# Reshaping a helical minibinder against a phage protein

The target was a phage protein, possibly a single domain of a larger one. Its binding site combined a largely hydrophobic helical face with neighbouring strands and loops.

Target sequence: MVNIKIVRGYYLTGLGQEPLAYYFKITEDFPEFRTIKAGDVALTFYQNGEAITSIPALIRVDGVIELEKQVLEFLKSEKKDHFPMLPLVGVYEHFDPLRFNTMMTVFEGLKAEIKCLAKVNYVQGDLFEFIQGGEG

The starting binder, 94 residues in four helices: SNELIDIARSKLKKLEDELESLSKEELEQFADKAIAVLKFAKQVLAFLGGEEEDEEEEEEFIEEIKKAFKKIIEYMKKNNPEALEKFEDKLDKL

Predicted starting complex, target first:
């Protein structure tokens, strides 16, 4: 029995997900090793093609590759490419996609508010910046 | 009491503690640190999106982010408007 599974998933973004699938490697010490399935949301870290980061990130699981022959082909490709598949930390059991989208909309609102603060002039500052911030 | 919120609060506090000791030149590098903390906060909010019982703590956390960045923006605006522009450019990409 192979004690490794390969998980295919997509990084979640604000109102959707990134279009490129990524592959992750899990072992029996992963808490949901036995139960992880398509549709699950899992915790991992952001990456790009050249770097791995410590920034936590969520993926939506699209598939789980368990057949020994298929798993071995992924491990062979990993070794050939010299770029390790990231692990998963855990399944986010109580993930609510509507709340996730709401929270990402809240974050977009925070961004907008922070940008607005950058435009606001201080009372002792330039009065013309105040006029430009409003209709006038 | 969420562990991720506590970590984010610590990062926000470190930004605030550093802020008033920074020279004009140091504020340019500080913009990168501030963006990194905002990126971390974004991911904490993403994780909180699955927990309805955390609604009060979520609102408190959001207000803490606003308060911290209000101080940061006001300080940068007074002391290095060019660093603020760099911050704004990076914020657009976030």

All structures and binding outcomes here came from computation rather than experiment. At the start, binder helix 2 ran from target I55 and P56 across to F100, M104 and F107, while helices 3 and 4 covered target L110, I114 and A118. In each round, a script made substitutions in the working design, the best one so far.

## Round 1: K33Y, K39N, F47Y

In binder helix 2, K33 had no stable partner, K39 lay against target I55, and F47 touched target L43 and Y92. The variant's predicted affinity was far higher than that of the start, and it became the working design.

The binder shifted, putting Y33 on target I55 and leaving N39 free. Y47 settled among target V41, Y92, H94 and F95, hydrogen-bonding to the backbone of E93 and H94. Binder E3 and L4 joined the interface, while E58 lost its salt bridge to target R99. Tyrosine plausibly suited a hydrophobic patch edged with backbone polar groups, though the gain belonged to the three substitutions together.

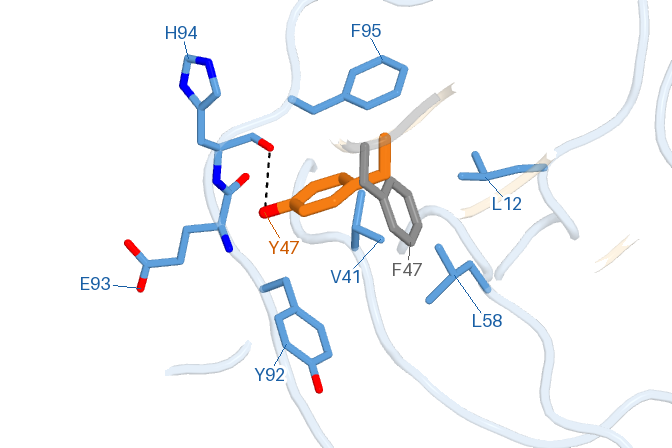
F47Y near target V41, Y92, E93, H94 and F95, with the old side chain gray, the new one orange and target residues blue. Dashes in these pictures mark polar contacts in a single prediction; the description keeps to bonds found in a majority of the models.

## Round 2: L4E, K11F, F69H

In helix 1, L4 touched target L43, L58 and Y92, and K11 touched target P56; F69, in helix 3, covered target I114. Predicted binding fell far behind that of the working design.

The variant could not be placed reliably. Introducing a carboxylate and a polar ring at two hydrophobic contacts was a likely cause.

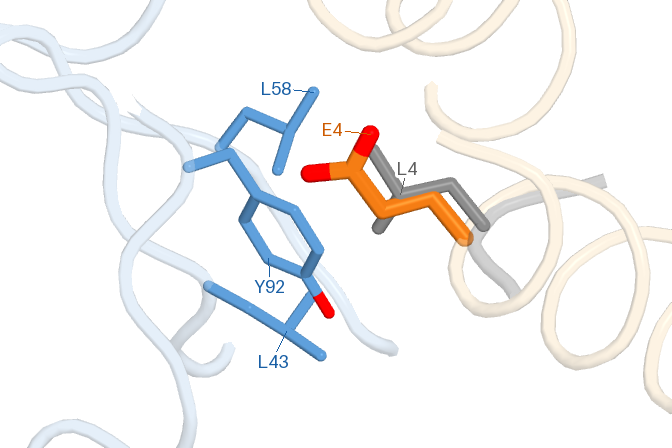
L4E beside target L43, L58 and Y92.

## Round 3: E3N, A46I, F69A

Binder E3 hydrogen-bonded to target Y92, A46 in helix 2 faced target F100, and F69 rested on target I114. Relative to the working design, computed affinity was sharply lowered.

No dependable binding mode emerged. Isoleucine may have crowded position 46, and alanine may have left a hollow at 69.

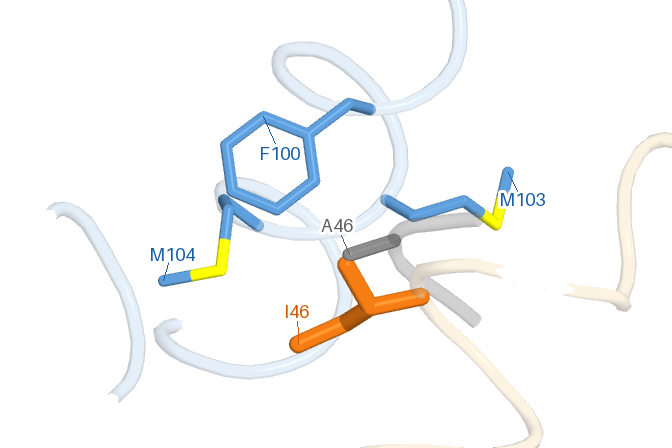
A46I beside target F100, M103 and M104.

## Round 4: F40Y

F40, in binder helix 2, nestled against target L43, P56, A57 and L58. The binder carrying F40Y was predicted to bind much more weakly than the working design.

The binder moved, Y40 reached only target I55 and P56, and helix 1 lost contacts with target Y92 and L43. Since just one hydroxyl had been added, this patch probably lacked either room or a polar partner for it.

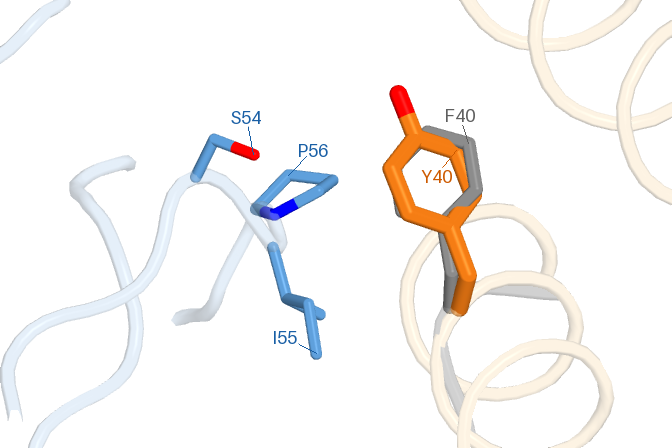
F40Y with target S54, I55 and P56.

## Round 5: K42M, Y47M, I62F

Binder K42 lay across target M104 and F107, Y47 sat by target Y92 and F95, and I62 in helix 3 grazed target V106 and L110. The modelled hold on the target became much looser.

M42 met target F107 and L110, and F62 also touched L110. M47 kept only target Y92, without the tyrosine's hydrogen bonds, which may have been the main cost.

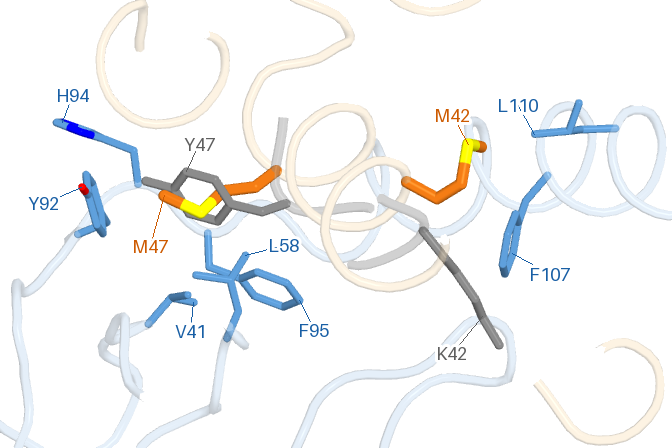
Y47M and K42M with target V41, Y92, F95, F107 and L110.

## Round 6: L38Q, K66R, K77A

L38, in helix 2, touched target F107 and I114. In helix 3, K66 paired with target E113, and K77 hydrogen-bonded to the target backbone at L117, A118 and V120. The variant's expected affinity was far below the working design's.

Its placement was uncertain. Arginine preserved the charge, so a polar residue at 38 and the missing amine at 77 were the likelier culprits.

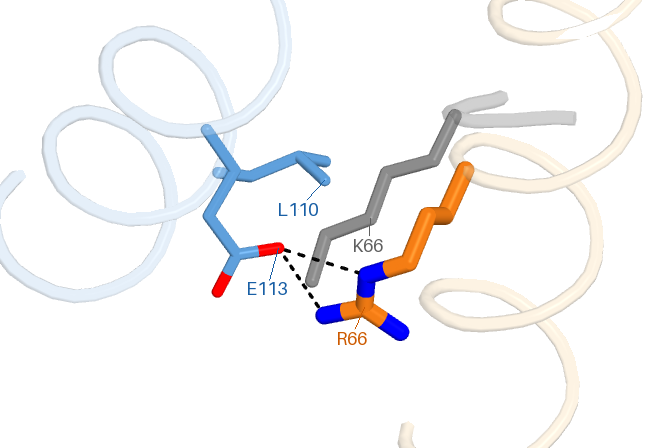
K66R beside target L110 and E113.

## Round 7: E88L

E88, in binder helix 4, leaned on target A118. Predicted binding surpassed that of the working design, and E88L was carried forward.

L88 touched the same alanine, so the contacts alone did not explain the gain. Leucine may simply have been cheaper than a carboxylate to shield from water.

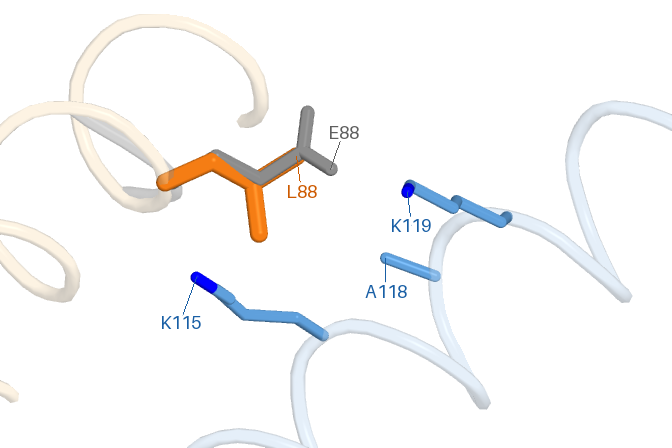
E88L near target K115, A118 and K119.

## Round 8: I7M, A46I, D92M

I7 in helix 1 touched target P56, A46 faced target F100 and M104, and D92 in helix 4 formed a salt bridge with target K115. Against the working design, modelled affinity was greatly reduced.

There was no trustworthy complex to inspect. Methionine could not keep the salt bridge, and A46I again raised the suspicion of crowding.

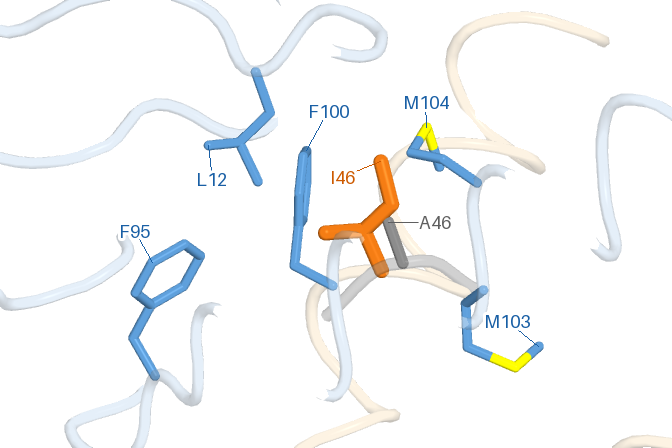
A46I among target L12, F95, F100, M103 and M104.

## Round 9: F40I, A46M, K66S

Binder F40 occupied the patch around target P56, A46 abutted target F100 and M104, and K66 contacted target L110 and E113. This binder heavily underperformed the working design in predicted binding.

Its orientation was left unresolved. Losing a ring, adding bulk at 46 and removing a salt bridge could each have contributed.

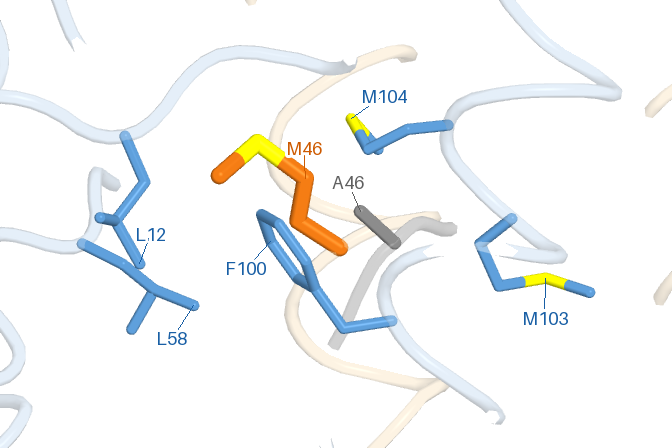
A46M among target L12, L58, F100, M103 and M104.

## Round 10: Y33I

Binder Y33 rested on target I55. With isoleucine there, the computed grip was much looser.

I33 only brushed that residue. The short, branched side chain apparently lacked the ring's reach and broad face, suggesting that this lone contact mattered considerably.

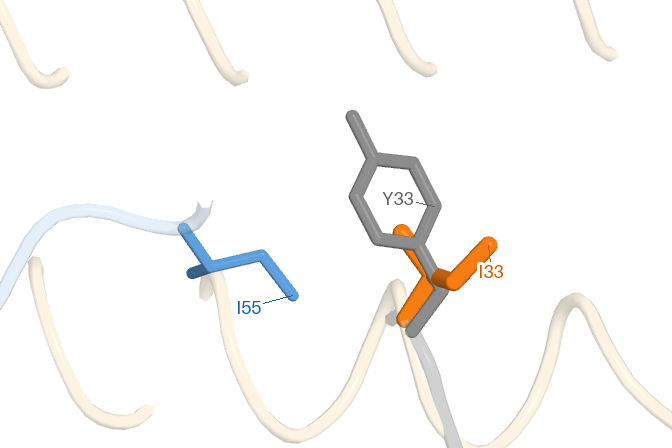
Y33I beside target I55.

## Round 11: A46G

The methyl group of binder A46 pressed against target F100 and M104. Predicted affinity was higher with glycine, and this variant became the working design.

G46 just skimmed target R99, F100, M103 and M104, while binder L91 gained a backbone hydrogen bond to target K111. Glycine usually costs helix stability, but here it probably eased a tight approach. That would fit the poor predictions for every variant with a larger residue at 46.

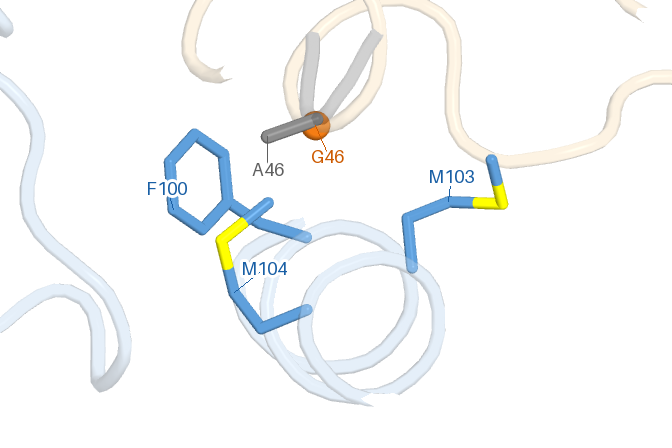
A46G facing target F100, M103 and M104.

## Round 12: E3D, A36V, D92Q

Binder E3 hydrogen-bonded to target Y92, A36 in helix 2 touched target I55, and D92 paired with target K115. Computed binding resembled that of the working design, which was retained.

D3 kept its hydrogen bond, V36 additionally reached target Y46, and Q92 replaced the salt bridge with a hydrogen bond. Some contacts with target I114, L117 and V120 disappeared, so gains and losses may have cancelled.

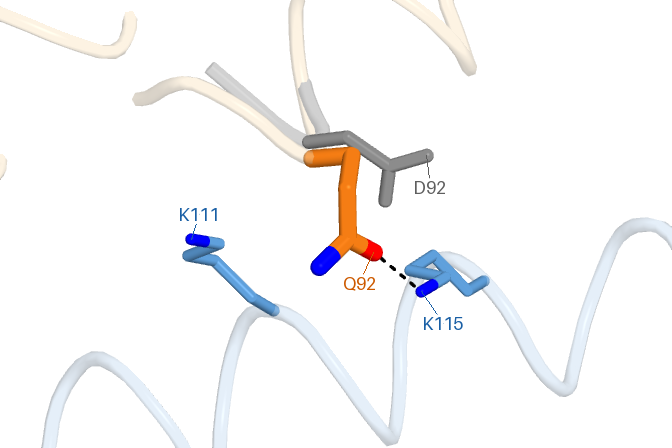
D92Q with target K111 and K115.

## Round 13: L4I, K42Y, Y47N

Binder L4 touched target L43, L58 and Y92, K42 crossed target M104 and F107, and Y47 engaged target V41, Y92, E93 and F95. Relative to the working design, expected affinity was lowered.

In a shifted complex, I4 had no lasting contact, Y42 met target G14 and F107, and N47 lay against target L58, F95 and F100. New contacts from binder D32 to target N48 and A51 perhaps cushioned the loss of the leucine and the ring at 47.

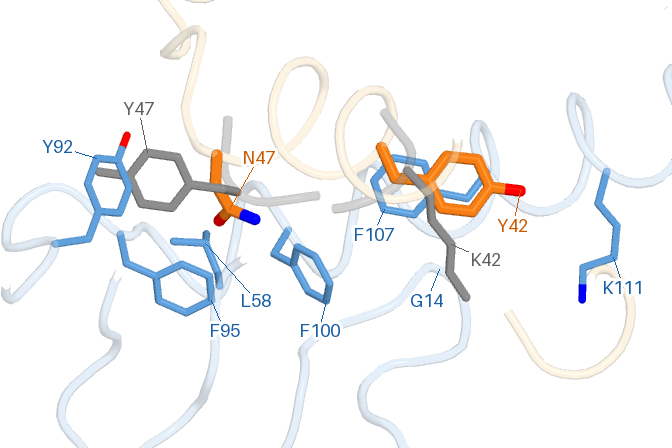
Y47N and K42Y with target G14, L58, Y92, F95, F100 and F107.

## Round 14: Y47I, G49V, L88D

Binder Y47 hydrogen-bonded to the target's E93 backbone, loop residue G49 grazed target R99 and M103, and L88 by now touched target K115 and A118. The variant was predicted to bind far less well than the working design.

I47 contacted only target V41 and L58, V49 stayed marginal, and D88 formed a salt bridge with target K115. That pair seemingly could not offset losing the tyrosine along with polar contacts from binder E51 and K77.

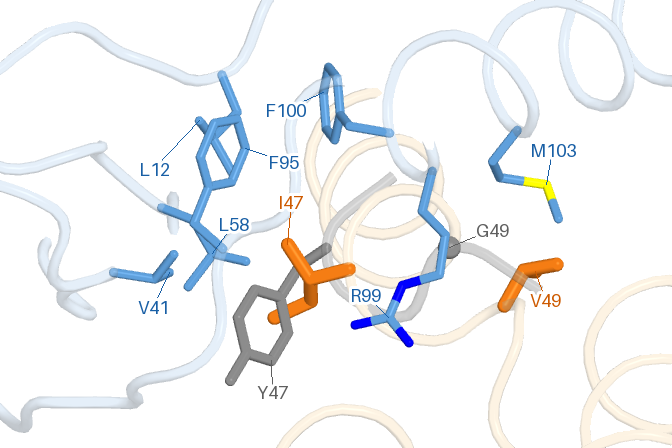
Y47I and G49V with target V41, L58, F95, R99 and M103.

## Round 15: E51K

Binder loop residue E51 formed a salt bridge with target R99. Reversing its charge left the modelled hold about as tight as before, and the substitution was not kept.

K51 made only glancing contact with target E93 and R99. The bridge was probably worth little, as is common for exposed ion pairs.

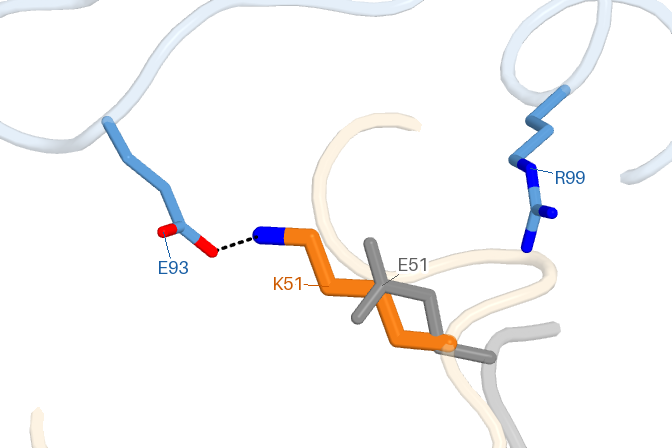
E51K near target E93 and R99.

## Round 16: L45I

L45, in binder helix 2, lay against target M103. Predicted affinity was essentially the same, so the working design stood.

I45 kept that contact, although binder K77 lost its hydrogen bond to target V120. Either aliphatic shape appeared adequate.

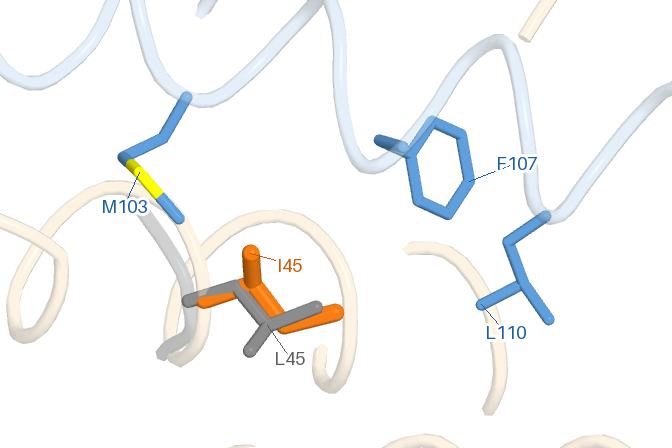
L45I with target M103, F107 and L110.

## What the predictions favored

The best design came from round 11 and carried K33Y, K39N, A46G, F47Y and E88L. Its interface was confidently modelled, and its predicted binding far exceeded that of the start.

Final sequence: SNELIDIARSKLKKLEDELESLSKEELEQFADYAIAVLNFAKQVLGYLGGEEEDEEEEEEFIEEIKKAFKKIIEYMKKNNPEALEKFLDKLDKL

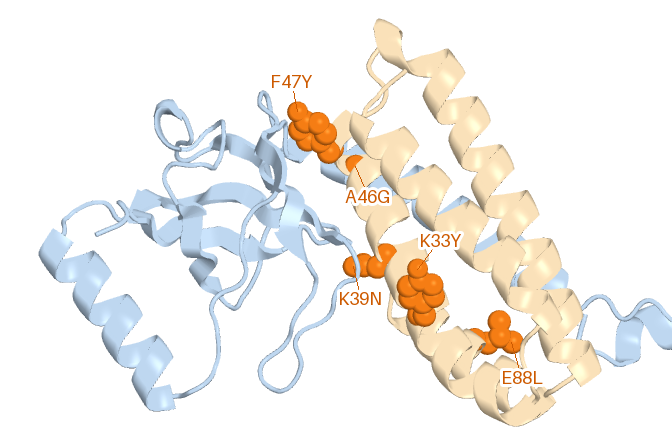
The final complex, with the target pale blue, the binder pale orange and side chains differing from the start as orange spheres.

The predictions favored an interface built around binder helix 2. Single substitutions supported tyrosine at 33 against target I55, phenylalanine at 40 against target L43 and P56 to L58, and glycine at 46 opposite target F100. In helix 4, they supported leucine over glutamate at 88, beside target A118.

Combined substitutions pointed, less directly, to tyrosine at binder position 47 for packing and backbone hydrogen bonding, to hydrophobic L4, L38 and F69, and to K66 and K77 for polar contacts. Binder positions 3, 36, 45, 51 and 92 accepted at least one alternative. The predictions argued against a hydroxyl on the ring at 40 and isoleucine at 33, and probably against bulk at 46 or polar groups at the hydrophobic contacts of 4, 38 and 69.